The target is PqqD from Acidobacteriota, a peptide chaperone in pyrroloquinoline quinone biosynthesis, or possibly one domain of it. The site is a patch of strands and neighbouring loops, and the binder is a nanobody, numbered sequentially like the target.

Target: MVRARVAELTDASVPKFAAGCRWGGPTEAPVVLFPEGAIRVEGTGRVILELCDGHFSLAEIVQKLETQFILAPKGKISADVRTFLEQLHAKRIVDY

Starting nanobody: EVQLVESGGGLVQAGGSLRLSCVASGISIRGNVLAWYRQPPGNERDWVATIDDRSPMYADSVKGRFTVSRDNAKNTLYLQMNSLEPEDTATYYCWDVNRDIWGQGTLVTVSS

In silico complex, binder last:
Amino acid sequence: MVRARVAELTDASVPKFAAGCRWGGPTEAPVVLFPEGAIRVEGTGRVILELCDGHFSLAEIVQKLETQFILAPKGKISADVRTFLEQLHAKRIVDY
Amino acid sequence: EVQLVESGGGLVQAGGSLRLSCVASGISIRGNVLAWYRQPPGNERDWVATIDDRSPMYADSVKGRFTVSRDNAKNTLYLQMNSLEPEDTATYYCWDVNRDIWGQGTLVTVSS
Repeated sequence: MVRARVAELTDASVPKFAAGCRWGGPTEAPVVLFPEGAIRVEGTGRVILELCDGHFSLAEIVQKLETQFILAPKGKISADVRTFLEQLHAKRIVDY
Repeated sequence: EVQLVESGGGLVQAGGSLRLSCVASGISIRGNVLAWYRQPPGNERDWVATIDDRSPMYADSVKGRFTVSRDNAKNTLYLQMNSLEPEDTATYYCWDVNRDIWGQGTLVTVSS
């Protein structure tokens, strides 16, 4: 496979918005604008992205969410956060 | 009853210009993120442009030729299309991204 290397997401990664991306729309219905379109952000996706400011590692983001969602099955929050960030990275919305 | 209605499509020769309008009713567009998408015949919808209260964004294929704008007082989104090419032939849709509401579309045909 001859493609650009995909950055690996690890517990030490520090995710942040990629260049050219920003929040838009009313606070109660936020949207992320990026160079290839717009996406609506809901629920826990919004909470995750608000922490993607370049100051928190993946481990710290997961820990913060685990304190909010105490009833979640063990490992589920970590798996969901990783999947979400990997999808946004593929769309060039998040760097890590 | 909430709806978005596009207009201004039609047949135009390559190199020509068209101005599309998208009039919203039943909602205010103020503060919302609005977008234009287009669906070429037999293809998927492609992003064209997005506008919020700040700088608009454009797909590379239309930069320098298309301009998106809005008039909140008229509750209307616009797309000015200049230097049209046959590859711009598509049904153009407006989208209120925050409310997830699409218009019915307006057909633009660019002939050589």

The site runs from target R22 through hydrophobic V31 and L33 to R40. All structures and outcomes here are computed, with nothing measured. Each step is compared with the baseline, the best design so far.

Step 1 makes N98T and R99V in CDR3. N98 rests on target P26 and hydrogen-bonds to the A29 backbone, while R99 has no steady contact. Is this variant better or worse than the baseline?

Result: Better; predicted binding improves, and both changes are carried forward. T98 keeps P26 and trades the A29 bond for a backbone hydrogen bond to target R40, which V99 grazes. The new bond may help, as may removing a positive charge near R40.

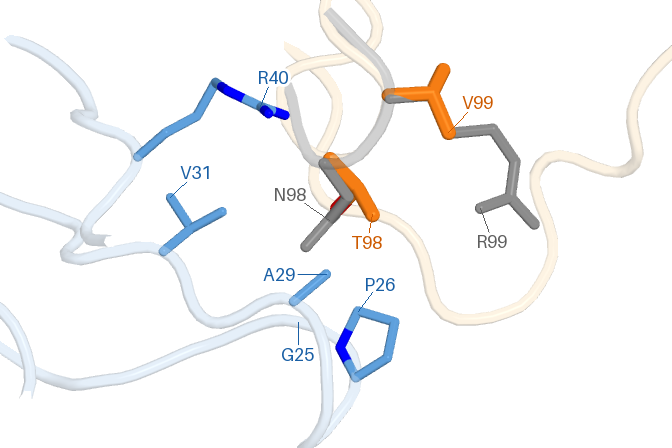
N98T and R99V near target P26, A29 and R40, with old side chains gray, new ones orange and target residues blue. Throughout, dashed lines are the polar contacts of just the one model drawn; only those that persist from model to model count as bonds in the text.

Step 2 makes D52Y in CDR2 and V97I in CDR3. D52 forms a salt bridge with target R22; V97 lies against target V31 and A38, with a backbone hydrogen bond to R40. Does this strengthen binding?

Result: No, predicted binding gets much weaker, with no reliable placement. Tyrosine cannot form the salt bridge, and isoleucine may crowd its neighbours.

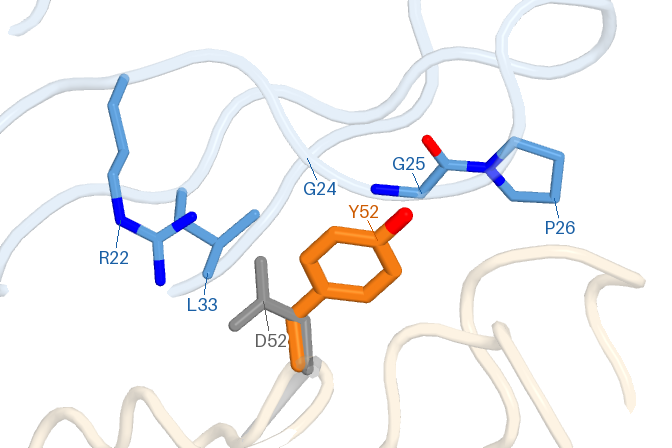
D52Y laid onto the baseline pose, near target R22 and L33.

Step 3 makes M57H in CDR2 and V97E. M57 lies along target L33, F34 and P35, and V97 against V31 and A38. What happens to the bound state?

Result: It is predicted to be greatly destabilised, and no convincing complex forms. Both changes put polar groups against hydrophobic surface, probably at a cost.

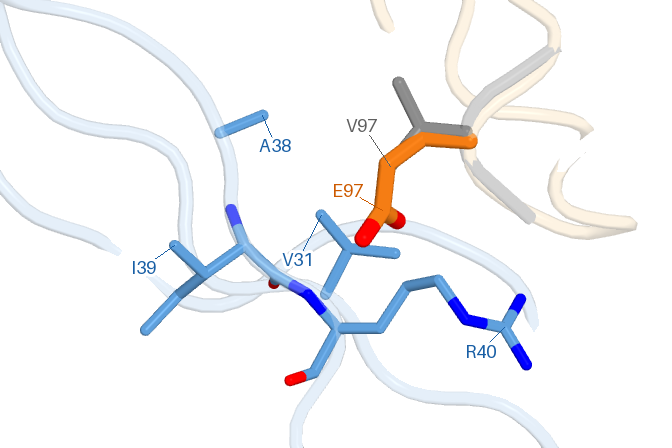
V97E laid onto the baseline pose, near target V31, A38 and R40.

Step 4 makes V33A in CDR1 and D100N in CDR3. V33 contacts target V31 and L33; D100 leans on R40. Does this compromise binding?

Result: No, it is a predicted improvement, and both changes join the baseline. A33 only brushes target G25, V31 and L33, N100 stays against R40, and binder D52 gains a hydrogen bond to the G25 backbone. The smaller alanine may let CDR2 settle closer, though its effect is not isolated.

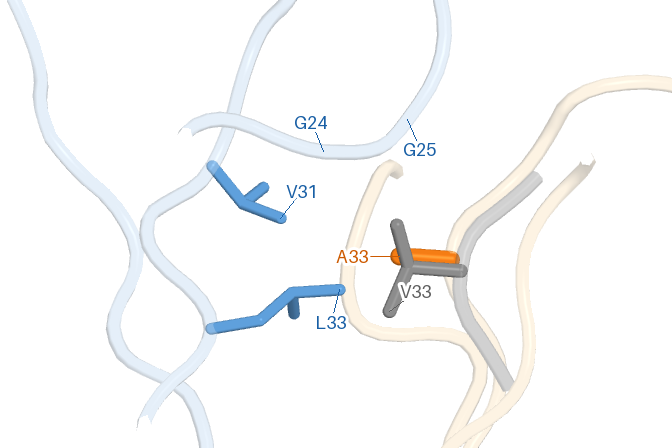
V33A beside target G25, V31 and L33.

Step 5 makes G31F in CDR1 and D52P. Binder G31 skims target G25 and P26; D52 holds R22 and the G25 backbone. Does the variant bind better or worse?

Result: Worse; predicted binding drops sharply, leaving the pose uncertain. Proline loses the carboxylate, and phenylalanine may not fit where glycine did.

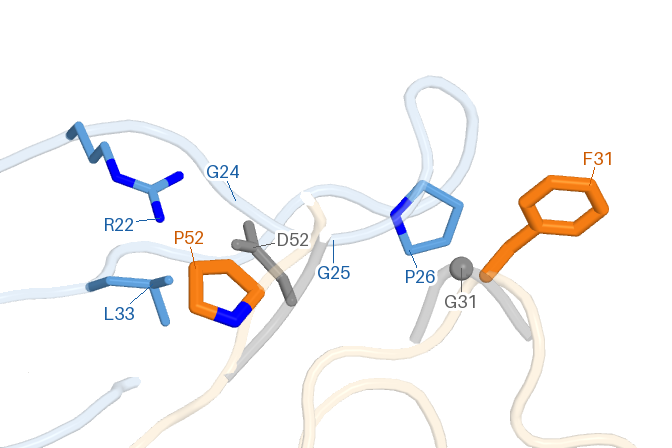
D52P and G31F laid onto the baseline pose, near target R22, G25 and P26.

Step 6 makes D52S and S55D, both in CDR2. D52 pairs with target R22, to which S55 makes a backbone hydrogen bond. Is binding strengthened?

Result: No, it is predicted to be far weaker, without a dependable pose. The loop keeps its net charge, which suggests that the acid's position matters.

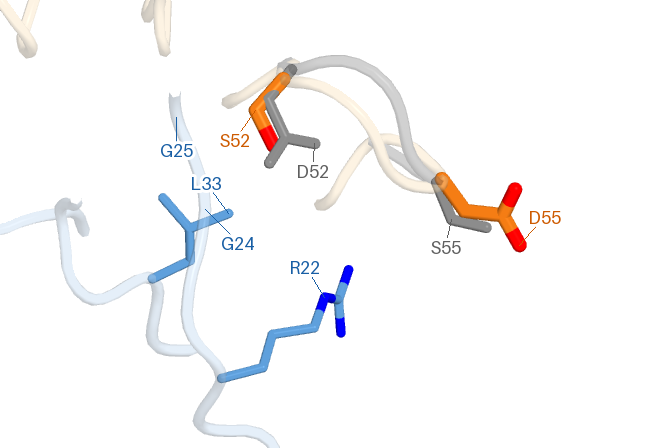
D52S and S55D near target R22 and G25.

Step 7 makes N32T in CDR1 and S55F. N32 lightly touches target G25 and P26; S55 has its backbone bond to R22. How does the bound state respond?

Result: It is strongly destabilised in the prediction, with no settled arrangement. A bulky ring or a branched threonine could distort its loop, but the contacts do not tell us.

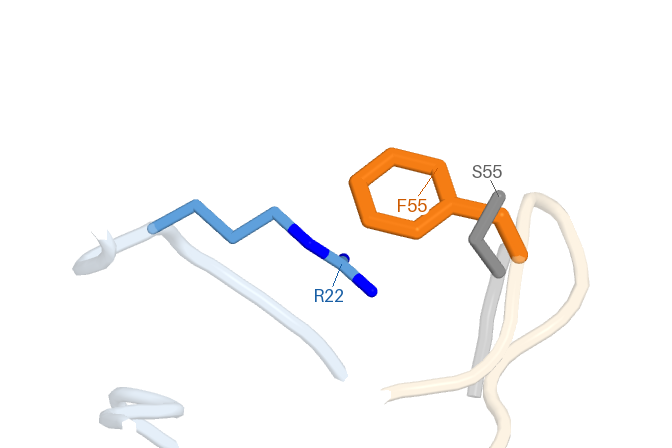
S55F beside target R22.

Step 8 makes R54E in CDR2 and N100L. R54 lies against target R22 despite their like charges, and N100 against R40. Is binding compromised?

Result: Yes, predicted binding suffers badly, and no trustworthy pose emerges. Charge alone would favor glutamate near R22, so perhaps R54's packing matters, or leucine suits R40 poorly.

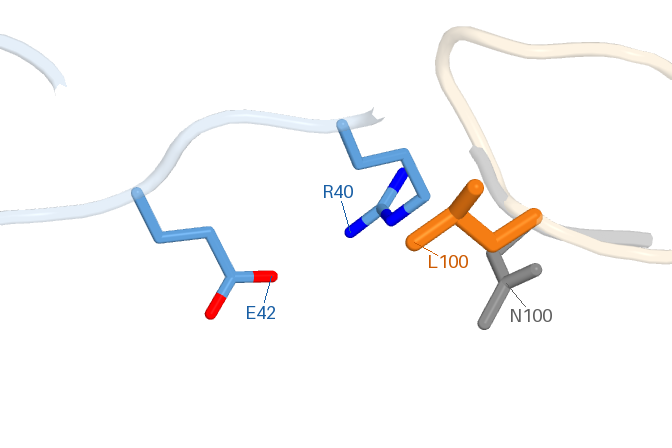
N100L laid onto the baseline pose, near target R40 and E42.

Step 9 makes I29L in CDR1 and S55G. I29 has no steady target contact; S55 bonds to target R22 through the backbone. Should we expect better or worse binding?

Result: Better; modelled binding improves, and both changes are kept. L29 still makes no steady contact, and G55 loses the bond, only grazing R22. Framework Y37, however, gains a hydrogen bond to the target A38 backbone. Glycine may relax the CDR2 turn, but the local contacts do not explain the gain.

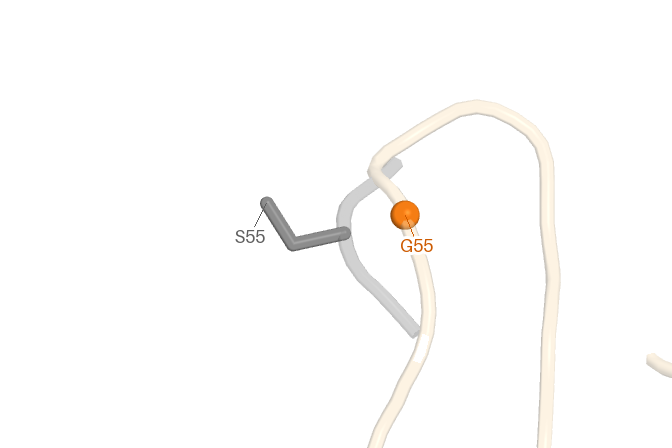
S55G, with no target residue close enough to be drawn.

Step 10 makes R54Y and M57I. R54 rests on target R22, and M57 spans L33, F34 and P35. Does this strengthen binding?

Result: No, predicted binding is much weaker. Y54 scarcely reaches R22, I57 keeps only L33, and binder Y37 loses its bond to A38. Branched isoleucine apparently lacks methionine's reach, though the tyrosine may share responsibility.

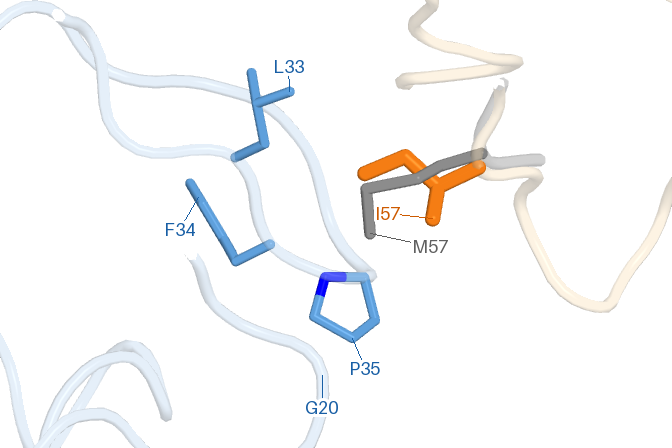
M57I near target L33, F34 and P35.

Step 11 makes D52E and T98L. D52 engages target R22, G25 and L33; T98 contacts P26 and has a backbone bond to R40. What is the impact on the bound state?

Result: It is predicted to be severely destabilised, with no clear docking. Glutamate keeps the charge but may overshoot, and leucine may be too large beside P26.

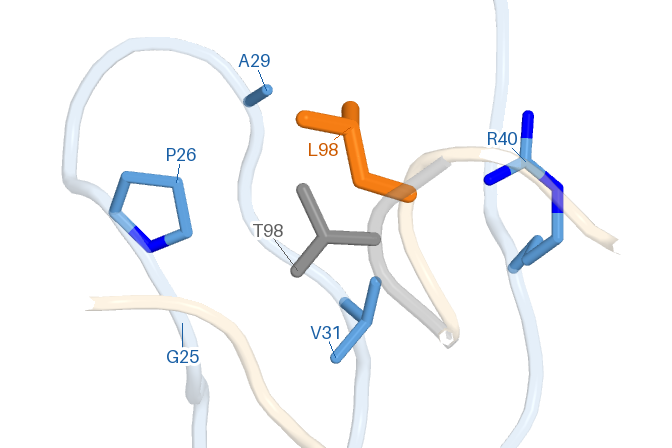
T98L laid onto the baseline pose, near target P26, A29 and R40.

Step 12 makes M57F and T98P. M57 covers target L33 to P35, and T98 touches P26 and bonds to R40. Does this compromise binding?

Result: Yes, heavily in the prediction, which cannot place the binder reliably. Proline lacks a backbone NH and may disrupt the pairing with R40; phenylalanine is less adaptable than methionine.

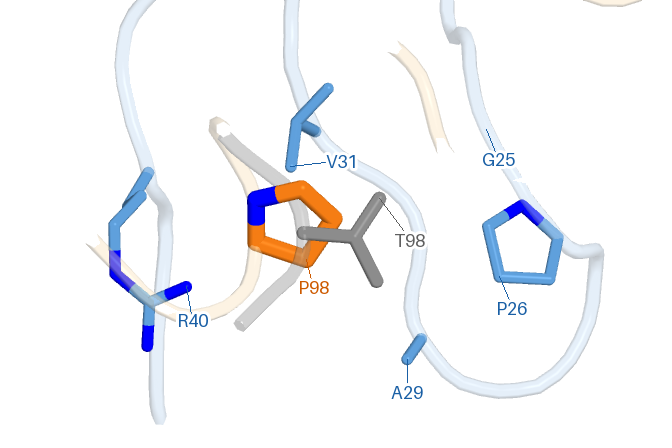
T98P laid onto the baseline pose, near target P26 and R40.

Step 13 makes V97L and N100F. V97 sits against target V31 and A38, bonding to R40, on which N100 rests. Is this better or worse than the baseline?

Result: Worse; predicted binding falls steeply, and the pose is unresolved. Both side chains grow, possibly pushing CDR3 away from its backbone bonds.

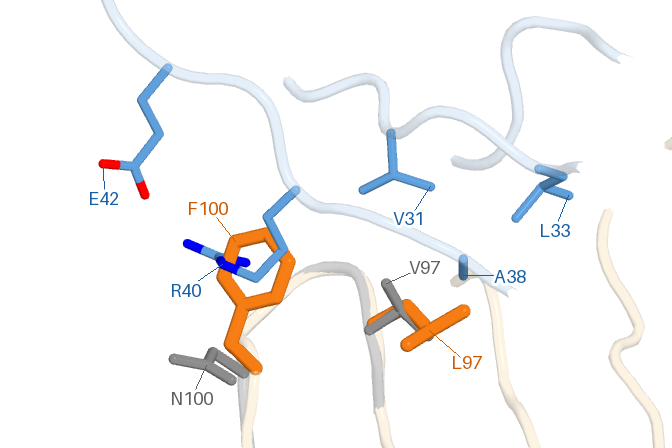
N100F and V97L laid onto the baseline pose, near target V31, A38 and R40.

Step 14 makes N32Y and N100Q. N32 brushes target G25 and P26, and N100 lies against R40. Does binding get stronger?

Result: No, computed binding is far weaker, with no credible placement. Glutamine is a modest extension, so tyrosine crowding the target loop is a plausible cause, though unproven.

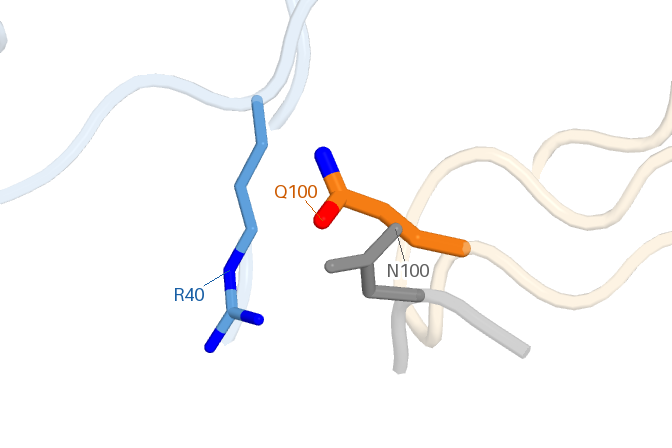
N100Q beside target R40.

Step 15 makes R54Y and M57F. R54 contacts target R22, and M57 contacts L33, F34 and P35. How does the bound state fare?

Result: It is greatly destabilised in the model, and the binder finds no firm position. Step 10 retained a pose with the same tyrosine, hinting that phenylalanine fits position 57 less readily than isoleucine.

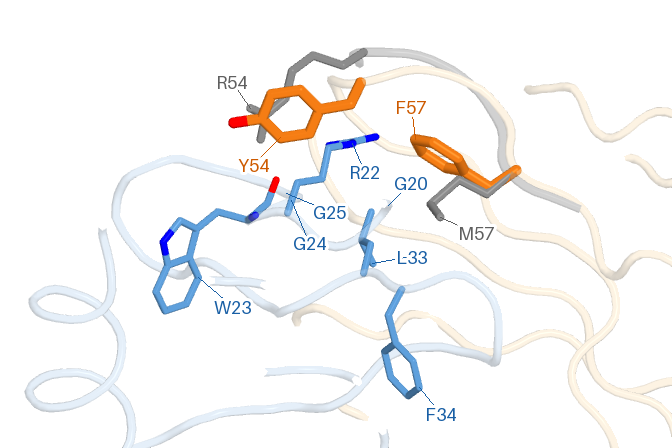
M57F and R54Y laid onto the baseline pose, near target R22, L33 and F34.

Step 16 makes G31Y and M57S. Binder G31 skims target G25 and P26, while M57 stretches over L33 to P35. Is binding compromised?

Result: Yes, the predicted loss is large, and no dependable complex appears. Serine is probably too short to cover that surface, and tyrosine may crowd the target loop.

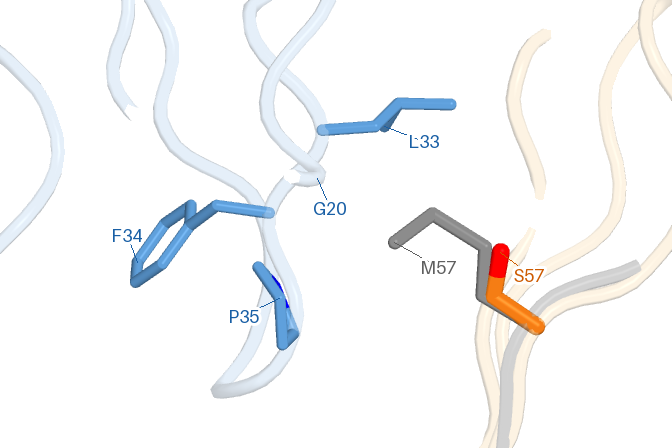
M57S laid onto the baseline pose, near target L33, F34 and P35.

The best design comes from step 9 and carries I29L, V33A, S55G, N98T, R99V and D100N. It is predicted to bind far better than the start, with moderate confidence in its interface.

Final nanobody: EVQLVESGGGLVQAGGSLRLSCVASGISLRGNALAWYRQPPGNERDWVATIDDRGPMYADSVKGRFTVSRDNAKNTLYLQMNSLEPEDTATYYCWDVTVNIWGQGTLVTVSS

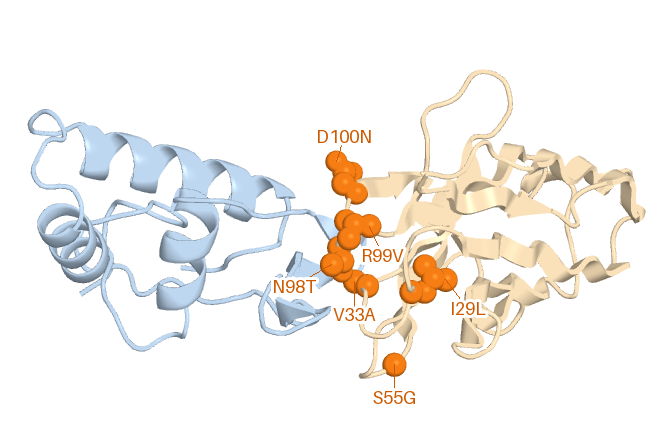
The final complex, target pale blue and binder pale orange, with side chains that differ from the start as orange spheres.

So what does this target want? Because the changes came in pairs, each preference is an inference. The predictions favor a short acid, D52, to meet target R22 and the G25 backbone, with R54 alongside and flexible, hydrophobic M57 across target L33 to P35. In CDR3 they favor compact V97 against target V31 and A38, backbone bonds from V97 and T98 to R40, and a small amide, N100, beside it. Binder T50 covers target L33, W47 covers P35 to G37, W95 meets A38 and R40, and Y37 bonds to the A38 backbone.

Small residues at binder positions 33 and 55 accompany predicted gains. The predictions argue against replacing D52, R54, M57 or V97, against aromatic rings at 31, 32 or 55, against proline or leucine at 98, and against larger side chains at 100.